The target is the GYD domain-containing protein from the Terrabacteria group.

Target sequence: MLFVTMLTIDPARNEETFEAIRQLQPPSGISVVAKYGLFGGRDAVVVYEATDAAGAMAFLTGTLCKLTGVVDTETFAAIALQ

Starting antibody, heavy chain then light chain, each numbered from its own first residue: VH: QVQLQESGPGLVKPSETLSLTCTVSGGPFGLPKRLYGWIRQPPGKGLEWIGSISPSGSTNYNPSLKSRVTISVDTSKNQFSLKMNSMTAADTAVYYCARGVIYEDELIPGRRLVFFRYWGQGTLVTVSS VL: QSALTQPPSVSGAPGQRVAISCTGSSANIGAGNYVHWYQQLPRTAPKLLIYGNSRRASGVPDRFSGSQSGTSASLVITGLQPEDEADYFCQSYDNSLDAVVFGTGTKVTVL

The two are predicted to dock like this:
Amino acid sequence: MLFVTMLTIDPARNEETFEAIRQLQPPSGISVVAKYGLFGGRDAVVVYEATDAAGAMAFLTGTLCKLTGVVDTETFAAIALQ
Amino acid sequence: QVQLQESGPGLVKPSETLSLTCTVSGGPFGLPKRLYGWIRQPPGKGLEWIGSISPSGSTNYNPSLKSRVTISVDTSKNQFSLKMNSMTAADTAVYYCARGVIYEDELIPGRRLVFFRYWGQGTLVTVSS
Amino acid sequence: QSALTQPPSVSGAPGQRVAISCTGSSANIGAGNYVHWYQQLPRTAPKLLIYGNSRRASGVPDRFSGSQSGTSASLVITGLQPEDEADYFCQSYDNSLDAVVFGTGTKVTVL
Repeated sequence: MLFVTMLTIDPARNEETFEAIRQLQPPSGISVVAKYGLFGGRDAVVVYEATDAAGAMAFLTGTLCKLTGVVDTETFAAIALQ
Repeated sequence: QVQLQESGPGLVKPSETLSLTCTVSGGPFGLPKRLYGWIRQPPGKGLEWIGSISPSGSTNYNPSLKSRVTISVDTSKNQFSLKMNSMTAADTAVYYCARGVIYEDELIPGRRLVFFRYWGQGTLVTVSS
Repeated sequence: QSALTQPPSVSGAPGQRVAISCTGSSANIGAGNYVHWYQQLPRTAPKLLIYGNSRRASGVPDRFSGSQSGTSASLVITGLQPEDEADYFCQSYDNSLDAVVFGTGTKVTVL
């Protein structure tokens, strides 16, 4: 299943948080498809695949929400447009 | 998309208890750093923060209202609630529920990031005899 | 309750620049707590405009900018538009009260 998580980052920790996202080591059952820094609205996005919604939630709560400098998240289930 | 909806009575008699519920939809309720708040606005006046609750049940209240306010959360229903005792005409206001962020940086003590990104439409509560 | 101080009103013609001050204390803005700004159109809920002193929320045009210095903050609107006519509130956290504090509010009128 494909997911998109938008991240809000503490302005004082922008570079530190971007480095943590670059170094991200996804747990078993998660495959990171893409990572981007954004200008305006939100600060970063992580696109990933998870085996199921429970695995995606565990990645969100156990990894993404705990990154130093990440202060808010918004997650969407997604489909690939081919 | 995230939506908040206030529900409860629009009319409360003096000395009685106001009870409002906010239902939150469009995403996970219980994420880290999430904050749920109640804010009111008397007609034609400014915004007054009443209090906030985390998904874990940790509360924080406006010191001027603390003695008569209780905020609670029910994560199984994606709801949080306000009870305010001893209502008077001065409590007539639009009551908003909101979802936001609480972030306290361990490396920069005394710096707090607390704001509300999503707001309900508000519900007018009139206190009248 | 204790509040952050804002001018009651400001006005400008379309295309002009207006600035809204938000004055706090050493217990809130001066303690390093961030300032956020909300726009409230008539008979609507507040909408997040600026967070973290200067970060624009989603969909907010770049003619809105925020800044902070010392115990004060400022919201600047350049290229003022008729739809910018609204009430604007700053907000921070007060460490001595252990509380969220809002500004007194500023009505922006577009002439």

Every structure and every verdict on binding below comes from computational prediction; none has been measured.

### Candidate 1: light R55Y

Light Arg55 sits in CDR-L2. In the starting model its side chain forms a salt bridge with target Asp43, hydrogen-bonds to Asn14 and to the backbone of Ile9, and rests against Pro11. The substitution puts Tyr there. It is far inferior by the score, and Arg55 stays. The model finds no dependable placement for the complex, so there are no new contacts to read. A likely reason is that Tyr, though large and polar, has no positive charge to offer Asp43.

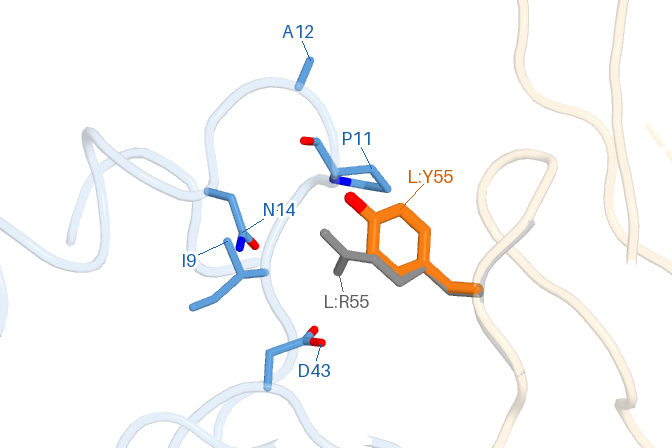
Light R55Y laid onto the earlier design's pose, with the old side chain in gray, the new one in orange and target residues Ile9, Pro11, Ala12, Asn14 and Asp43 in blue. Only one of the repeated predictions is pictured each time, with dashes for its possible hydrogen bonds; the discussion ignores those that don't recur across predictions.

### Candidate 2: light R55K

The same Arg55, with the same contacts to Asp43, Asn14, Ile9 and Pro11, is now replaced by Lys. This comes out level with the best design so far, which is kept unchanged. Lys55 holds the modelled salt bridge with target Asp43 but loses the other contacts, and neighboring light Tyr51 gives up its hydrogen bond to Asp43. Retaining the positive charge probably accounts for much of the tolerance.

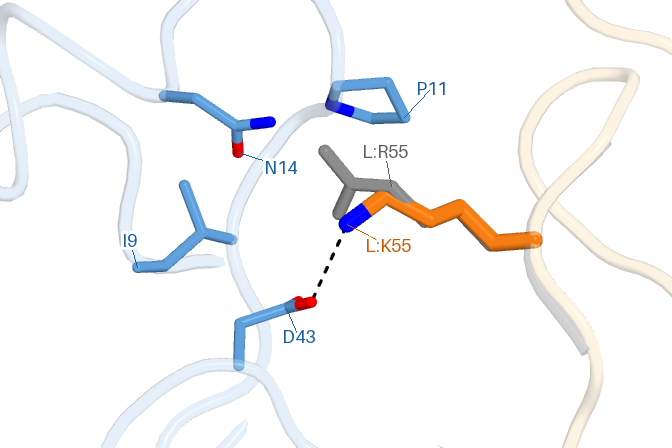
Light R55K beside target residues Ile9, Pro11, Asn14 and Asp43.

### Candidate 3: heavy V101F

Heavy Val101, in CDR-H3, lies against target Val71 and Asp72 on a strand. The substitution exchanges this small aliphatic side chain for the much larger aromatic ring of Phe. It is predicted to destabilize the complex severely, and Val101 remains. No trustworthy arrangement of the two proteins emerges. Phe is just as hydrophobic, so size is the likelier problem: the space beside Val71 may not admit a ring.

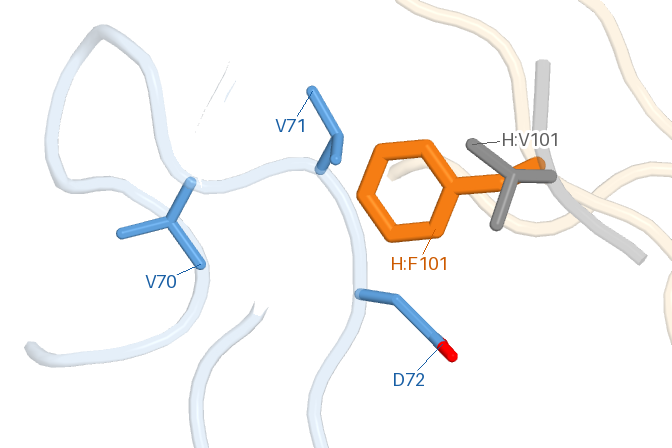
Heavy V101F beside target residues Val70, Val71 and Asp72.

### Candidate 4: light G52D

Light Gly52, in CDR-L2, makes only marginal contact with target Pro11. Asp adds both a side chain and a negative charge. The candidate falls far behind in the prediction, and Gly52 is retained. The modelled complex loses its definition. Gly has no side chain at all, so the added bulk or charge may be unwelcome this close to the target; one substitution cannot say which.

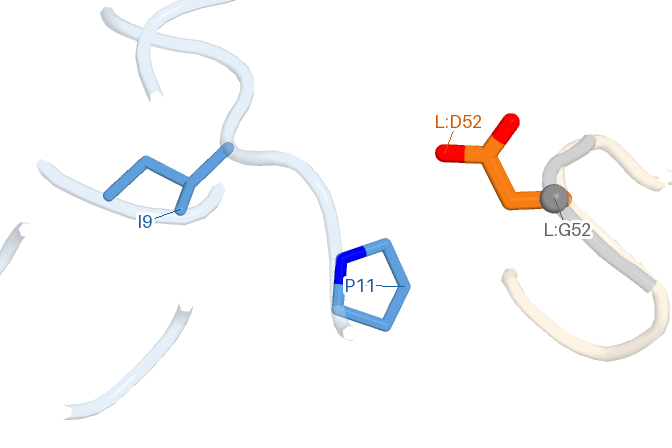
Light G52D beside target residues Ile9 and Pro11.

### Candidate 5: light S58L

Light Ser58, also in CDR-L2, just grazes target Gly41 in a loop. Leu replaces a small polar side chain with a larger hydrophobic one. By the score there is essentially nothing between this candidate and the best design so far, which carries on as it was. Leu58 does rest more fully on Gly41 in the model, while heavy Leu113 loses its contact with target Val71. One contact gained and one lost may roughly cancel.

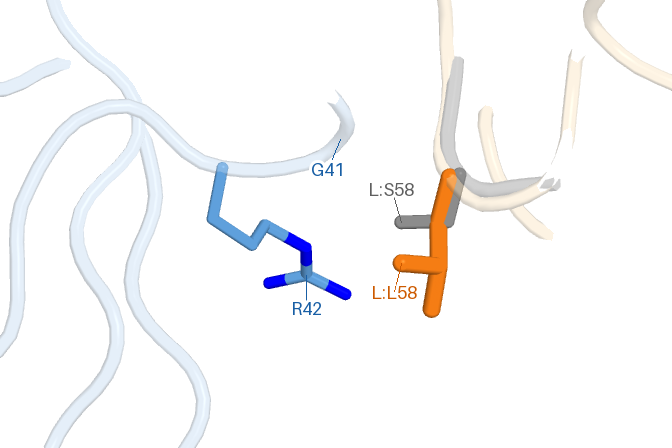
Light S58L beside target residues Gly41 and Arg42.

### Candidate 6: heavy Y103H

Heavy Tyr103, in CDR-H3, lies across target Asp10, Gly69 and Val71. His is a smaller ring that is still aromatic and polar. The prediction scores the two about equally, so Tyr103 stays. His103 keeps its contacts with Asp10 and Val71, adds a hydrogen bond to Asp10 and loses Gly69; heavy Leu113 now touches Asp10 as well. A polar aromatic ring seems to suit this spot in either size.

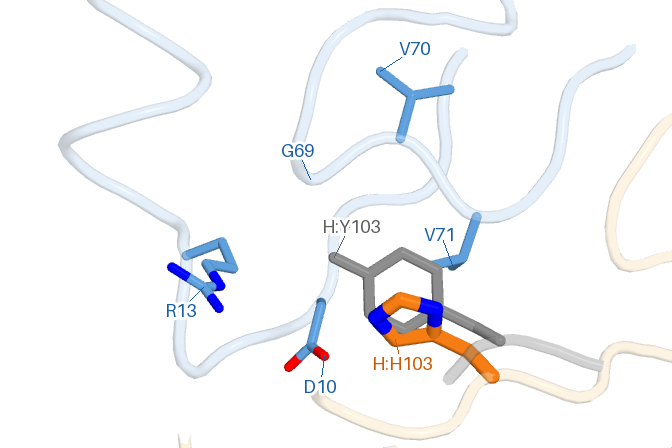
Heavy Y103H beside target residues Asp10, Arg13, Gly69, Val70 and Val71.

### Candidate 7: heavy D105E

Heavy Asp105, in CDR-H3, forms a salt bridge with target Arg13, although it also sits near the like-charged Asp10. Glu carries the same charge on a side chain one carbon longer. The candidate is plainly inferior by the score, and Asp105 is kept. The model no longer commits to a way of docking. Since the charge is unchanged, the extra length is the probable culprit.

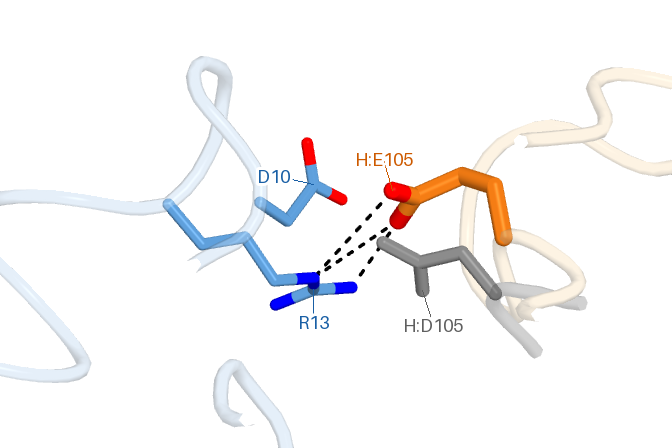
Heavy D105E beside target residues Asp10 and Arg13.

### Candidate 8: light R55L

Attention returns to light Arg55, with its salt bridge to target Asp43, its hydrogen bonds to Asn14 and the Ile9 backbone, and its contact with Pro11. Leu is hydrophobic and uncharged. The substitution is predicted to destabilize the complex by a wide margin, and Arg55 remains. No convincing bound pose survives. Leu could still touch Pro11 in principle, but it cannot answer the charge of Asp43.

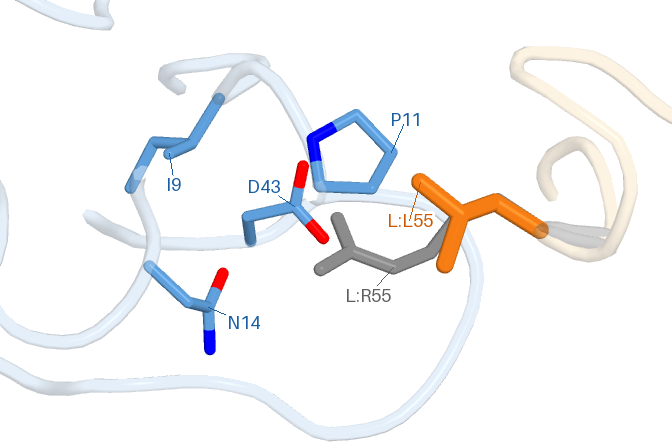
Light R55L laid onto the earlier design's pose, beside target residues Ile9, Pro11, Asn14 and Asp43.

### Candidate 9: light R55I

Here Ile, a branched hydrophobic side chain, takes the place of light Arg55 and its contacts with Asp43, Asn14, Ile9 and Pro11. It comes out far behind in the prediction, so the best design so far stands. The complex is left without a reliable pose. As with Leu, the missing positive charge is the simplest explanation.

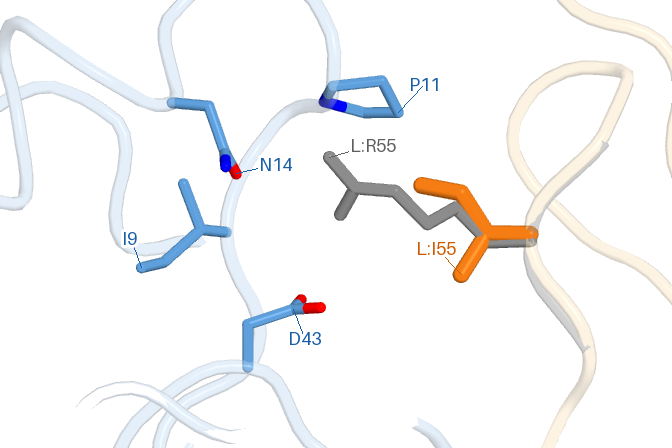
Light R55I laid onto the earlier design's pose, beside target residues Ile9, Pro11, Asn14 and Asp43.

### Candidate 10: heavy R111M

Heavy Arg111, in CDR-H3, has only a slight contact with target Ala12. Met is of similar length but uncharged. The score puts this candidate far below the best design so far, and Arg111 is kept. The model cannot place the partners with any assurance. So faint a contact does not explain so large a predicted loss, and the cause stays open.

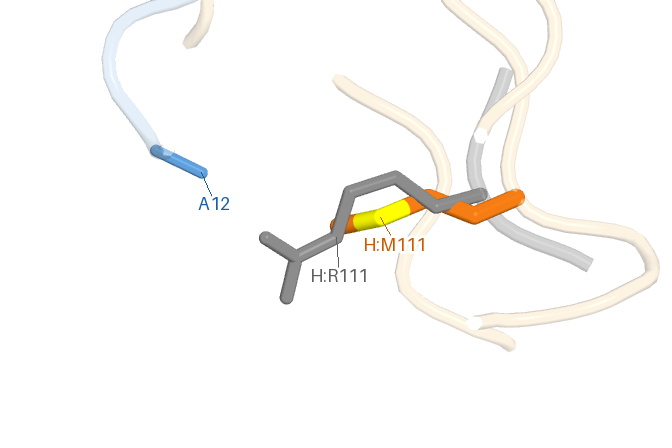
Heavy R111M laid onto the earlier design's pose, beside target residue Ala12.

### Candidate 11: light R55M

Met is the next substitution for light Arg55, whose partners are Asp43, Asn14, Ile9 and Pro11. It is long and flexible, like Lys, but neutral. It is far inferior by the score, and Arg55 holds its place. Once more the predicted docking is unresolved. The contrast with Lys is instructive: length and flexibility alone do not appear to be enough without the charge.

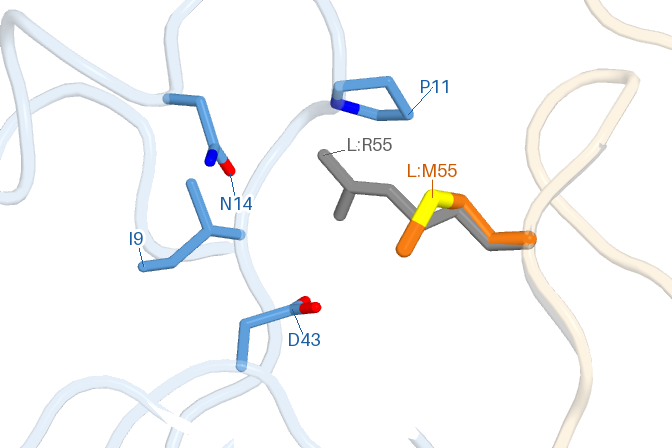
Light R55M laid onto the earlier design's pose, beside target residues Ile9, Pro11, Asn14 and Asp43.

### Candidate 12: light S58D

Light Ser58 still only brushes target Gly41. Asp is modest in size but negatively charged. This candidate is predicted to destabilize the complex strongly, and Ser58 stays. No credible interface is modelled. With target Arg42 next to Gly41, a negative charge might have looked attractive, so the contacts do not explain the result. Leu was tolerated here, which suggests that size is not the obstacle.

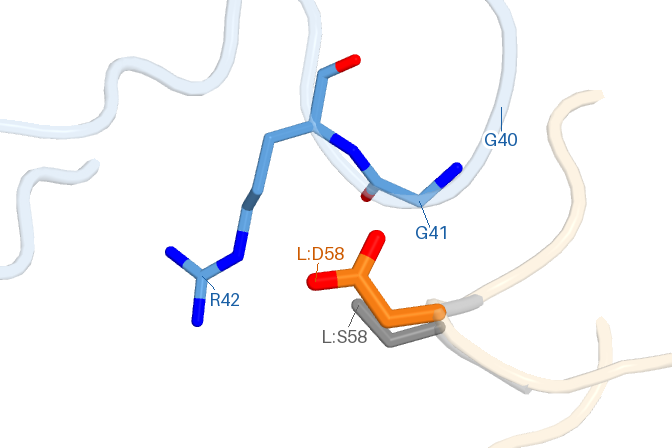
Light S58D laid onto the earlier design's pose, beside target residues Gly40, Gly41 and Arg42.

### Candidate 13: heavy P28I

Heavy Pro28, in CDR-H1, rests on target Met57 in a helix. Ile swaps the compact ring for a larger, branched aliphatic side chain. It comes out ahead in the prediction, and Ile28 is carried forward. Ile28 still lies against Met57, though heavy Leu113 loses contact with Val71. The gain may reflect a fuller hydrophobic surface offered to Met57.

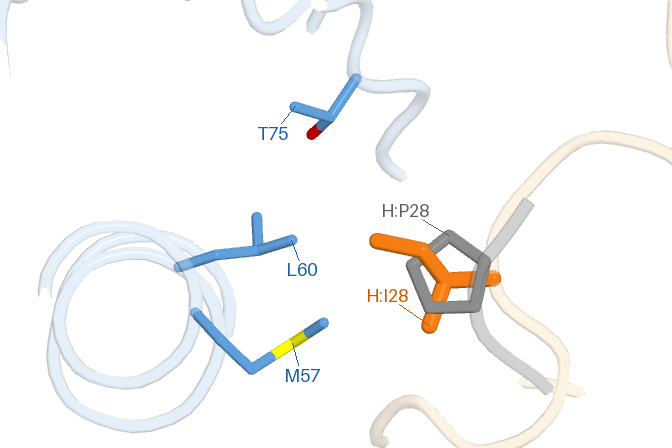
Heavy P28I beside target residues Met57, Leu60 and Thr75.

### Candidate 14: heavy L107E

In the design now carrying Ile28, heavy Leu107 of CDR-H3 lies against target Arg13. Glu replaces its hydrophobic side chain with a negatively charged one. The substitution is superior by the score and joins the best design so far. Glu107 forms a modelled salt bridge with Arg13, a natural match of opposite charges that Leu could not provide.

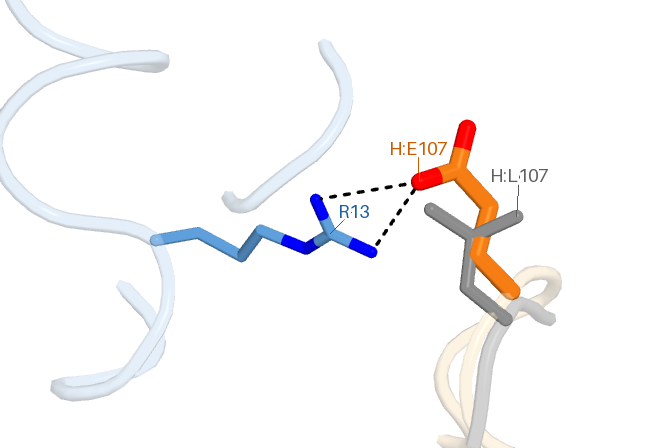
Heavy L107E beside target residue Arg13.

### Candidate 15: heavy Y118F

Heavy Tyr118, in CDR-H3, hydrogen-bonds to target Arg42. Phe keeps the aromatic ring but removes the hydroxyl group. The score barely distinguishes the two, and Tyr118 is retained. Phe118 has no hydrogen bond and only light contact with Arg42 and Glu74. The hydroxyl's bond therefore seems to add little to the predicted binding.

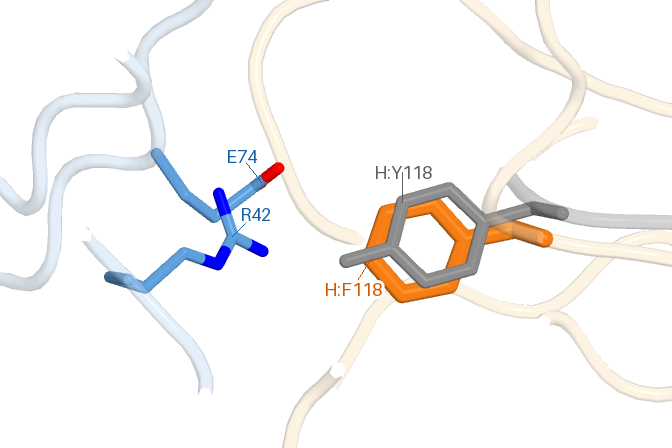
Heavy Y118F beside target residues Arg42 and Glu74.

### Candidate 16: heavy L31N

Heavy Leu31, in CDR-H1, lies against target Leu60 and Cys65 at the helix. Asn is polar and shorter in reach. The candidate is predicted to destabilize the complex clearly, so Leu31 stays. Asn31 gains hydrogen bonds to Asp72 and Thr73, but the surroundings shift: Ile28 leaves Met57 for Phe3, Thr75 and Phe76, Pro32 leaves Cys65, and heavy Arg34 loses its salt bridge with Asp72. A polar side chain is probably a poor exchange for Leu beside Leu60.

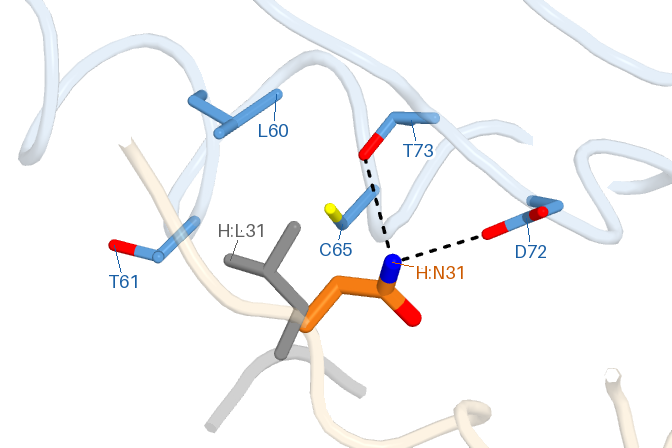
Heavy L31N beside target residues Leu60, Thr61, Cys65, Asp72 and Thr73.

### Candidate 17: light Y51L

Light Tyr51, a framework residue, touches target Thr8 and hydrogen-bonds to Asp43. Leu is smaller, aliphatic and unable to make that bond. It is superior by the score, and Leu51 enters the best design so far. Yet Leu51 only skims Thr8, and a backbone hydrogen bond between light Arg56 and Gly41 disappears. The listed contacts do not explain the improvement.

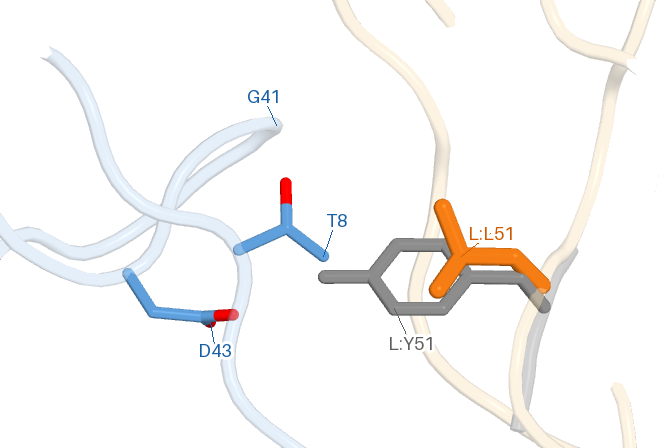
Light Y51L beside target residues Thr8, Gly41 and Asp43.

### The final design

The overall best carries heavy P28I, heavy L107E and light Y51L, and is predicted to bind far better than the starting antibody.

Final antibody, heavy chain then light chain: VH: QVQLQESGPGLVKPSETLSLTCTVSGGIFGLPKRLYGWIRQPPGKGLEWIGSISPSGSTNYNPSLKSRVTISVDTSKNQFSLKMNSMTAADTAVYYCARGVIYEDEEIPGRRLVFFRYWGQGTLVTVSS VL: QSALTQPPSVSGAPGQRVAISCTGSSANIGAGNYVHWYQQLPRTAPKLLILGNSRRASGVPDRFSGSQSGTSASLVITGLQPEDEADYFCQSYDNSLDAVVFGTGTKVTVL

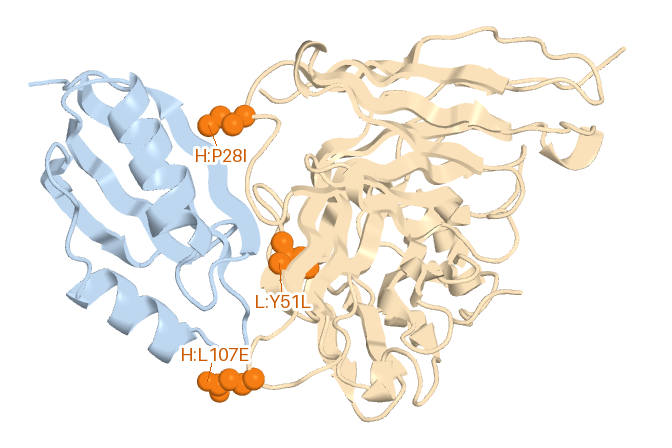
The whole final complex, target in pale blue and binder in pale orange, with the substituted side chains as orange spheres.

### What this target wants from a binder

At target Asp43, the predictions favor a positive charge at light position 55: Arg and Lys hold up, while Tyr, Leu, Ile and Met fail. At Arg13, they favor negative charge from heavy Asp105 and Glu107, with Asp preferred over the longer Glu at 105.

Near the helix, hydrophobic side chains suit heavy positions 28 and 31, facing Met57 and Leu60; Ile beats Pro at 28, and Asn is a poor choice at 31. Beside Val71, Val101 should stay small, whereas position 103 accepts either Tyr or His.

Heavy Arg34 and Arg117 pair with Asp72, and Arg99 with Glu74, in the final model. These look worth preserving, though no substitution tested them.

Some advice rests on outcome alone: keep heavy Arg111, avoid Asp at light 52 and 58, and prefer Leu to Tyr at light 51. Finally, a hydrogen bond is not automatically valuable: losing those of heavy Tyr118 and light Tyr51 carried no predicted penalty.